Editing a nanobody against a bacterial DUF306 protein

The target is a bacterial DUF306 domain-containing protein, or possibly one domain of it: MGRGTGDPPINEAWHVVYLAGHPLPRLPNGRVPALRLDGESVRVSGFTGCNRLGGSYLLAGDSLEFIGLTTTRMACSQPGASVEMVLMQNLESVSHWRRKGKELELLDAKGALLVRLAPAEEEKPSS

The starting binder is a nanobody: EVQLVESGGGLVRAGGSLRLSCAASLRTSNLIIKGYGWFRQDPGKEREFVAAILAKSGSTSYPDSVKGRFTISKDNARNAVYLQMNNLKPEDTAVYYCAVLVWDPSTRELNRYWGQGTQVTVSS

Predicted structure:
Amino acid sequence: MGRGTGDPPINEAWHVVYLAGHPLPRLPNGRVPALRLDGESVRVSGFTGCNRLGGSYLLAGDSLEFIGLTTTRMACSQPGASVEMVLMQNLESVSHWRRKGKELELLDAKGALLVRLAPAEEEKPSS
Amino acid sequence: EVQLVESGGGLVRAGGSLRLSCAASLRTSNLIIKGYGWFRQDPGKEREFVAAILAKSGSTSYPDSVKGRFTISKDNARNAVYLQMNNLKPEDTAVYYCAVLVWDPSTRELNRYWGQGTQVTVSS
């Protein structure tokens, strides 16, 4: 069943909008945790809420696995430190992906939601 | 530190079948195979992706040109990957390469290793 699947989530900028096991608070400097999967280099890059992250990924069908995830080593204050810890733990458990509307959901091997992401769009006026 | 041995290539008539095999030998026990793949190449062209299978999940991926005709499978216990090629067409003629992606936790490197290639020739 291909329902909920679509084009692979590569070459798109993503902002984290849900993180299982931890609230997603406002971070310093208004930054938002983010991910991008580069289709050419097969690398993942992003922002954890504190540090920049990097690594490799494998993608086949609806399966997705992050490999060799690492971060830069800036000292982290809260809440960025706990967001980073939980995000990195969740990413290590990712086994599948699916699209849901414009959003991307990353799931563990049992289908539980670990991370939800929304497209990173250009700034829009807020009311 | 990783050796790949391919077999199963040859000459077959259009409509026929072949099964390719590839076994990986890992020099040290800490190396972890993360995925297997098959690629093919005509002279003067870039290697073309043919099939992949993830070692952990067993999930597979194929381009439209082979989907439904080719099946990749694995045997983790033997560090082996297979490609069953059915309903072969002259366009499938190429040198076929197996590839493995290997994670080394000690160096934190993900490396791709290639086999020597095996010729597949499909005659009309």

The site centers on two target strands, roughly Ser56 to Ala60 and Ser63 to Ile67, and the loop that follows. From the nanobody's first binding loop, CDR1, Lys34 forms a salt bridge with target Glu65. CDR2 lies over target Leu58, Ala60 and Ser63, while CDR3 reaches target Ser56, Leu58 and the stretch from Ile67 to Leu69.

Numbering is sequential along each chain and follows no antibody scheme. Each step edits the incumbent, the best nanobody so far. All structures and effects on binding are computed estimates, untested by experiment.

Problem: What happens with Leu54 to Lys and Ser59 to Arg, both in CDR2?

Solution: The pair is expected to hurt. Leu54 rests against target Leu58 and Ala60, and Ser59 hydrogen-bonds to target Ser63, but the variant has no reliable placement. Two long, positive side chains may suit this partly nonpolar patch poorly, though their effects cannot be separated here.

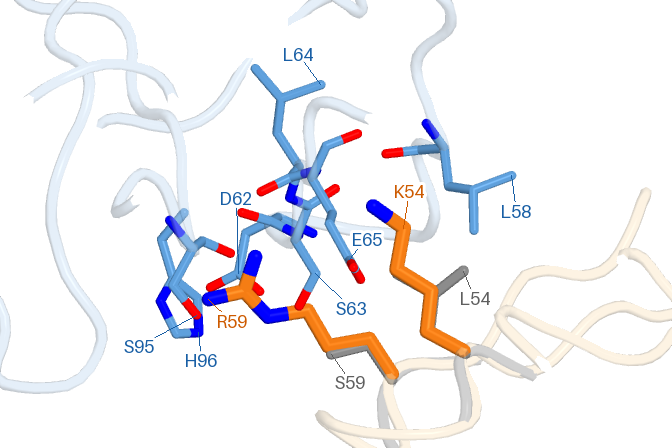
Leu54 to Lys and Ser59 to Arg, overlaid on the earlier pose, with old side chains gray, new ones orange and target residues, including Leu58, Asp62 and Ser63, blue. Each close-up shows one of several predicted models, with close polar atoms joined by dashes; the description keeps to bonds found in a majority of the models.

Problem: How does Leu110 to Asn fare in CDR3?

Solution: It ranks worse. Leucine lies against target Ser56 and Ile67, and with asparagine the binding geometry becomes uncertain. The two are similar in size, so the loss of a nonpolar surface is the likely cause.

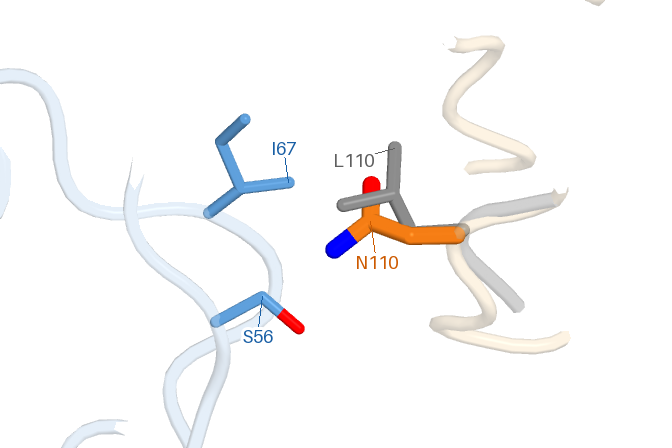
Leu110 to Asn, overlaid on the earlier pose beside target Ser56 and Ile67.

Problem: What does Lys34 to Trp do in CDR1?

Solution: The modelled interaction gets weaker. Lysine pairs its charge with target Glu65 and also leans on target Ile67. Tryptophan is bulky and cannot form a salt bridge, which may be why no convincing complex emerges.

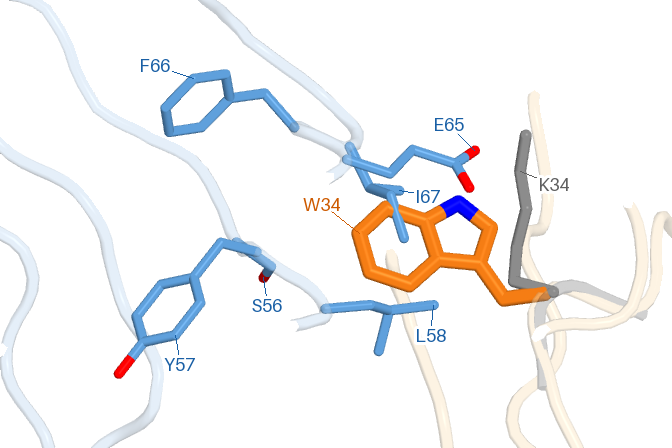
Lys34 to Trp, overlaid on the earlier pose near target Leu58, Glu65 and Ile67.

Problem: What about Ser57 to Thr in CDR2, together with Trp103 to Phe in CDR3?

Solution: The pair is predicted to be advantageous, and both edits enter the incumbent. Ser57 only grazes target Ser63, whereas threonine hydrogen-bonds to it and fits against it. Phe103 keeps tryptophan's contacts with target Ile67 and Gly68 using a smaller ring. The new contacts are at position 57, but either edit could contribute to the gain.

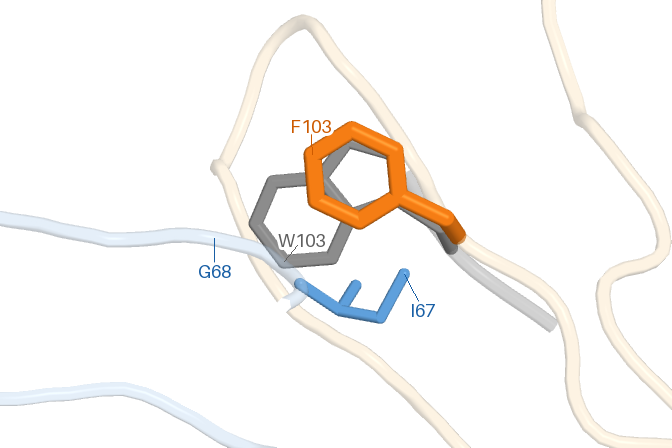
Trp103 to Phe beside target Ile67 and Gly68.

Problem: What follows from Phe103 to Asp in CDR3?

Solution: The design ranks far worse. The ring covering target Ile67 and Gly68 is gone, and the nanobody can no longer be placed with confidence. A small, charged carboxylate is probably a poor partner for a patch that accepts both phenylalanine and tryptophan.

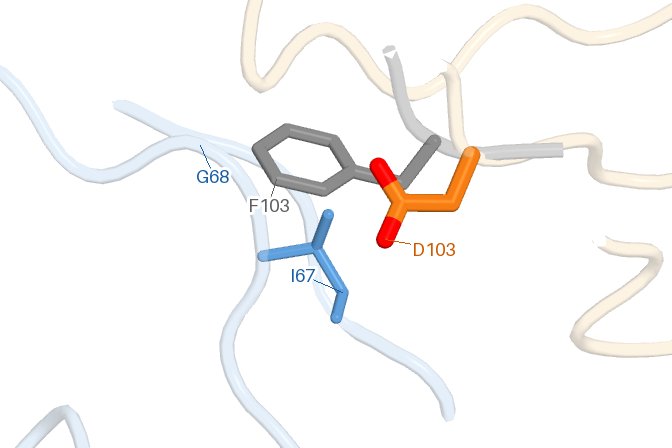
Phe103 to Asp beside target Ile67 and Gly68.

Problem: How does CDR1 respond to Lys34 to Asn?

Solution: This is predicted to be very damaging. In the incumbent, lysine lies across target Leu58 and Ile67 and bridges to target Glu65, while the variant's position is unresolved. A large aromatic and a small amide both fall short, suggesting that lysine's charge and reach matter.

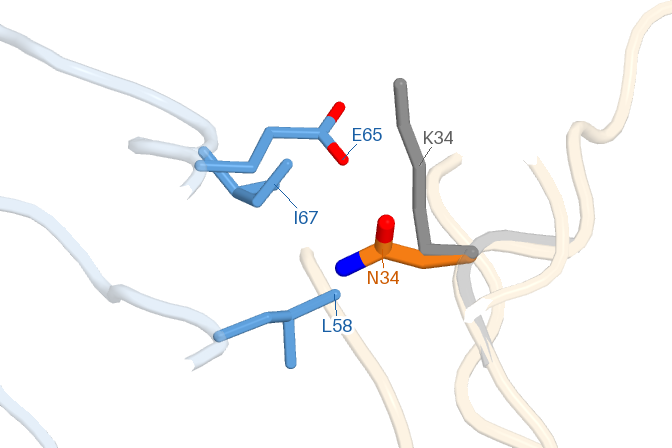
Lys34 to Asn, overlaid on the earlier pose near target Leu58, Glu65 and Ile67.

Problem: What is the effect of Thr57 to Ile in CDR2?

Solution: It is expected to hurt. Isoleucine is branched like threonine but has no hydroxyl. It gives up the hydrogen bond and packing with target Ser63 and meets target Ser95 instead, while binder Ser59 loses its contact with target Ala60. The hydroxyl may help seat this part of the loop.

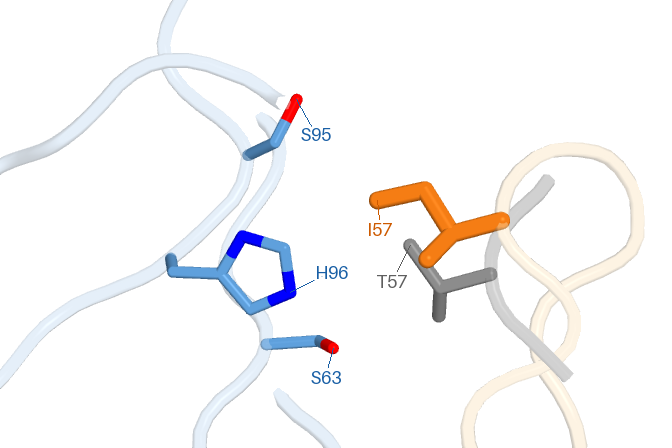
Thr57 to Ile among target Ser63, Ser95 and His96.

Problem: What does Lys56 to Thr do, one position earlier in CDR2?

Solution: The modelled interaction gets much weaker. Binder Lys56 only brushes target Glu65 and Ser95, yet the variant has no dependable pose. Those slight contacts do not explain so large a loss, although longer-range attraction to the glutamate could play a part.

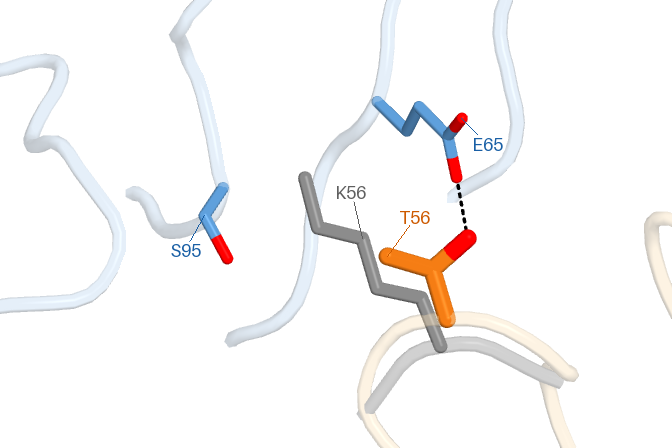
Lys56 to Thr near target Glu65 and Ser95.

Problem: How do Thr57 to Ser and Ser59 to Thr fare together in CDR2?

Solution: They rank worse. Both incumbent residues hydrogen-bond to target Ser63, and Ser59 also touches target Ala60. The edits keep both hydroxyls and in effect move one methyl group, yet the complex becomes uncertain. Where the bulk sits in this loop seems to matter.

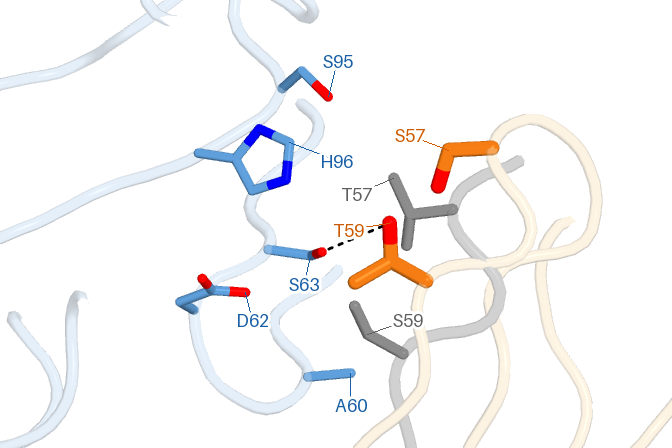
Thr57 to Ser and Ser59 to Thr near target Ala60, Ser63 and Ser95.

Problem: What comes of Leu54 to Phe with Thr60 to Arg, also in CDR2?

Solution: The combination is expected to hurt badly. Leu54 fits against target Leu58 and Ala60, while binder Thr60 only skims the latter. The larger side chains may crowd the interface, but with two edits and no trustworthy pose, the cause stays open.

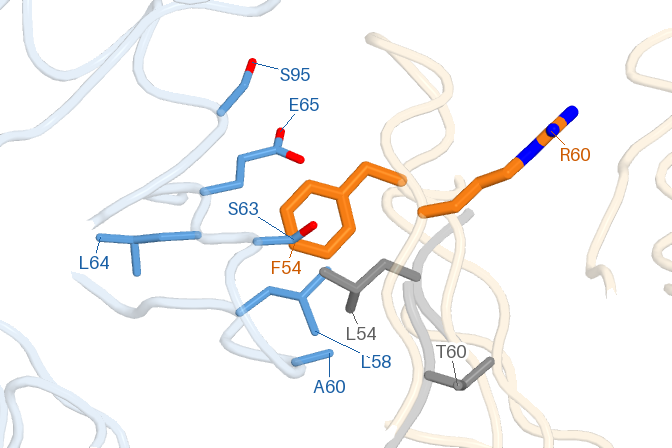
Leu54 to Phe and Thr60 to Arg near target Leu58, Ala60 and Ser63.

Problem: What does Ser59 to Arg do on its own in CDR2?

Solution: It is predicted to be damaging. Arginine gains a salt bridge with target Asp62 and lies against target Ala60 and Ser63. However, the hydrogen bond to that serine disappears, and binder Leu54 loses contact with target Ala60. The new charge pair apparently does not repay the cost of accommodating a long side chain.

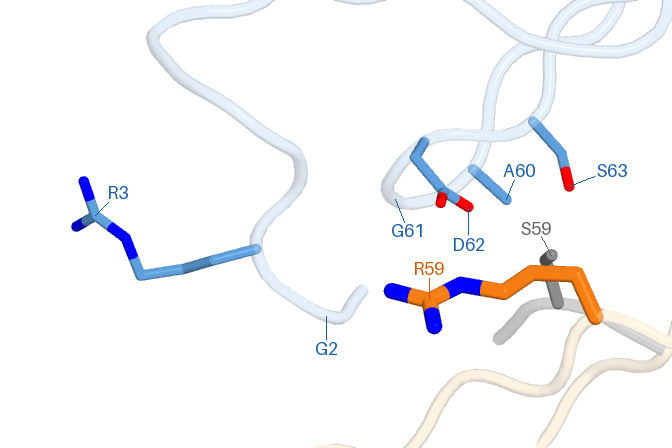
Ser59 to Arg near target Ala60, Asp62 and Ser63.

Problem: What about Ser59 to Gly at the same position?

Solution: The design ranks far better and becomes the incumbent. Glycine gives up serine's hydrogen bond to target Ser63 and keeps only a faint touch on it and on target Ala60, so its own contacts do not explain the gain.

Its neighbors offer a clue. In the new incumbent, binder Thr60 makes a backbone-to-backbone hydrogen bond with target Gly61, and binder Thr57 adds contacts with target Ser95 and His96. Glycine has no side chain and allows unusual backbone angles, which may let the loop settle more closely.

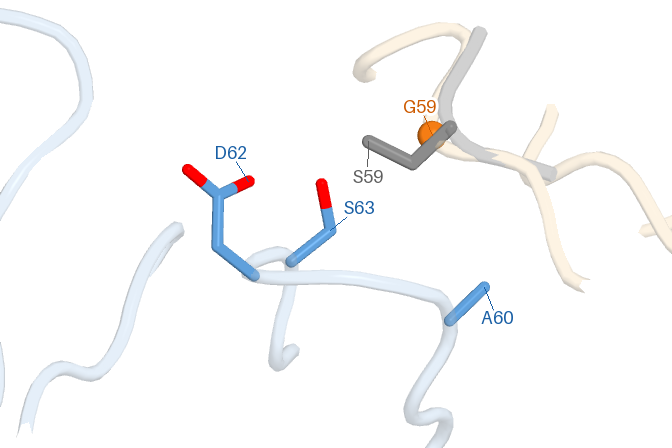
Ser59 to Gly near target Ala60, Asp62 and Ser63.

Problem: How do Thr60 to Leu and Ser61 to Tyr fare at the end of CDR2?

Solution: The modelled interaction gets weaker. Binder position 60 loses its backbone hydrogen bond with target Gly61, and tyrosine hardly reaches target Ala60, where serine sits snugly. Larger side chains may shift the loop enough to break a bond made entirely by backbone atoms.

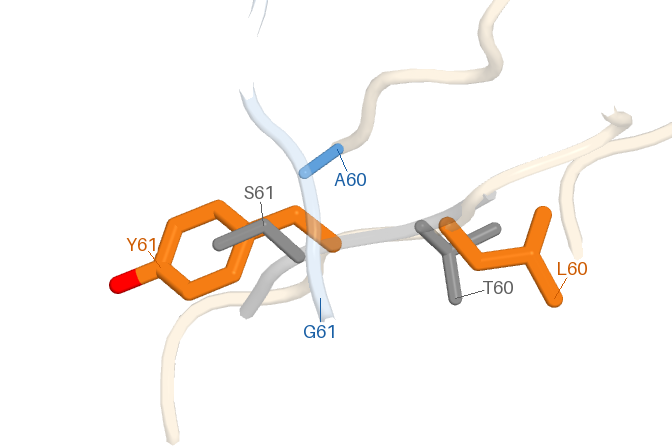
Thr60 to Leu and Ser61 to Tyr beside target Ala60 and Gly61.

Problem: What happens with Thr57 to Lys in CDR2?

Solution: This is predicted to be strongly damaging. Threonine hydrogen-bonds to target Ser63 and nestles among that residue and target Ser95 and His96. Lysine makes only glancing contact with target Ser95 and Ala109, and is probably too long for the niche.

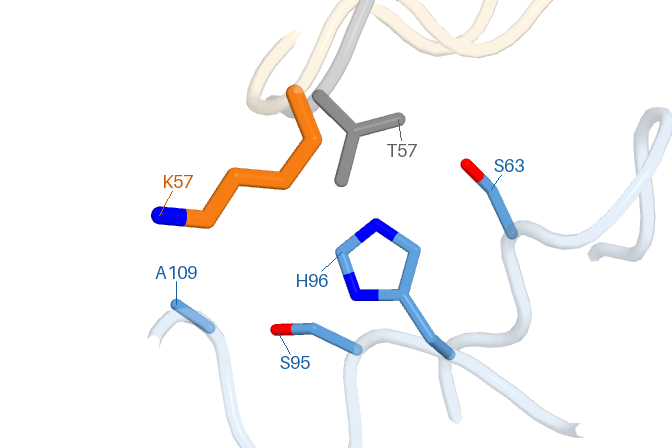
Thr57 to Lys among target Ser63, Ser95, His96 and Ala109.

Problem: How does Thr57 to Tyr compare with the incumbent?

Solution: It ranks far worse. Tyrosine rests on target Ser95 and Ala109 but loses target Ser63 and His96. It carries its hydroxyl at the far end of a rigid ring, presumably too far out to replace threonine's.

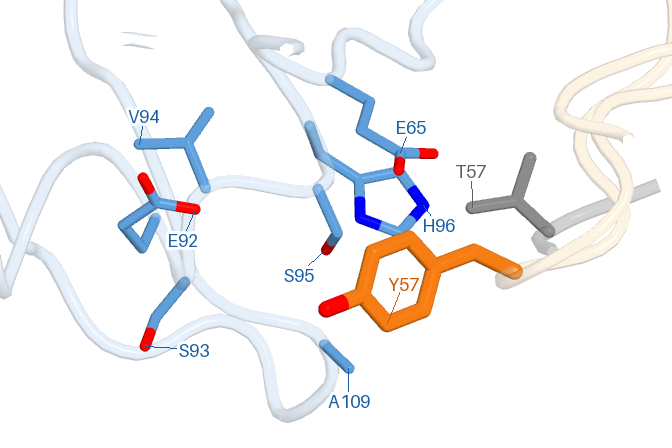
Thr57 to Tyr near target Glu65, Ser95, His96 and Ala109.

Problem: What does Leu101 to Tyr do in CDR3?

Solution: It is expected to help, and it joins the incumbent. Leu101 sits against target Leu58 in the starting design but scarcely touches it by this step. Tyrosine restores that packing, plausibly because its ring reaches farther and offers a broad face to the leucine.

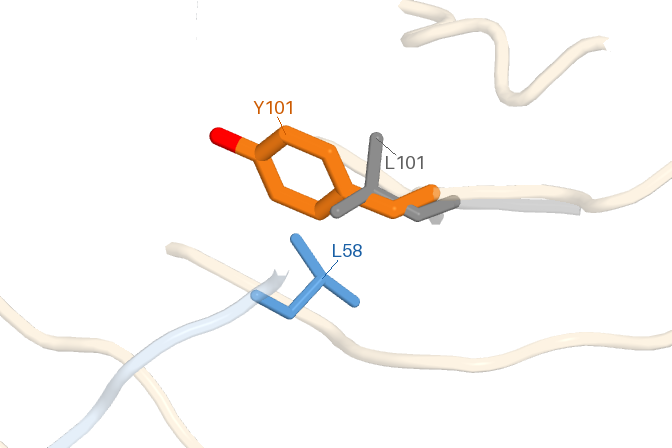
Leu101 to Tyr beside target Leu58.

Problem: What follows from Leu54 to Thr in CDR2, with Arg108 to Val in CDR3?

Solution: The modelled interaction gets much weaker. Leu54 contacts target Leu58, Ala60 and Ser63, whereas threonine only grazes the last two. Valine keeps arginine's contact with target Gly68 but loses target Thr70 and the hydrogen bond to the backbone of target Leu69. The nanobody shifts, and its Thr57 stops packing against target Ser63. Shortening both side chains probably removes support at both ends of the site, though neither edit is isolated.

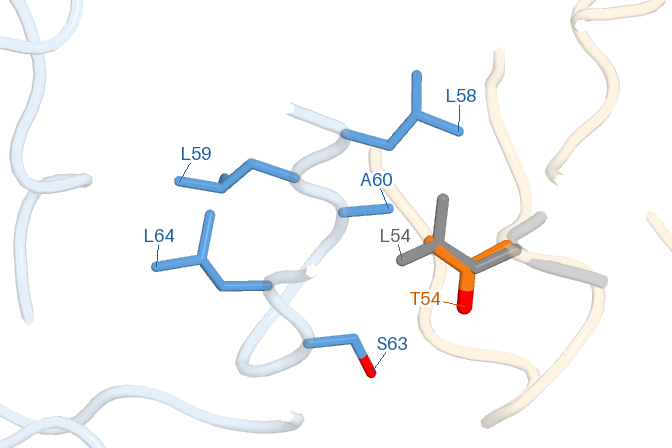
Leu54 to Thr near target Leu58, Ala60 and Ser63.

The best design carries Ser57 to Thr, Ser59 to Gly, Leu101 to Tyr and Trp103 to Phe. It ranks far better than the start, and its interface is predicted with confidence.

Its sequence is: EVQLVESGGGLVRAGGSLRLSCAASLRTSNLIIKGYGWFRQDPGKEREFVAAILAKTGGTSYPDSVKGRFTISKDNARNAVYLQMNNLKPEDTAVYYCAVYVFDPSTRELNRYWGQGTQVTVSS

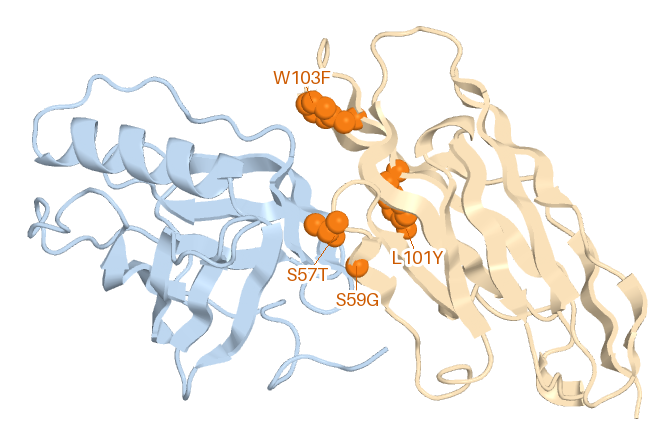
The final complex, with the target pale blue, the nanobody pale orange and the side chains that differ from the start as orange spheres.

The predictions favor a binder that covers target Leu58 and Ile67 with nonpolar surface. Binder Leu54 and Leu110 and the aromatic rings at 101 and 103 supply it, while Lys34 adds both packing and a salt bridge to target Glu65. At one end of the site, binder Arg108 hydrogen-bonds to the backbone of target Leu69.

At the other end, the predictions favor a compact CDR2: threonine at 57 to meet target Ser63, glycine at 59, and small residues at 60 and 61, where the backbone pairs with target Gly61. Binder Lys56 is worth keeping despite its sparse contacts. The edits to avoid are those that put bulk at 57 or 59, enlarge 60 and 61 together, remove the charge at 34, or replace the nonpolar side chains at 103 and 110 with small polar ones.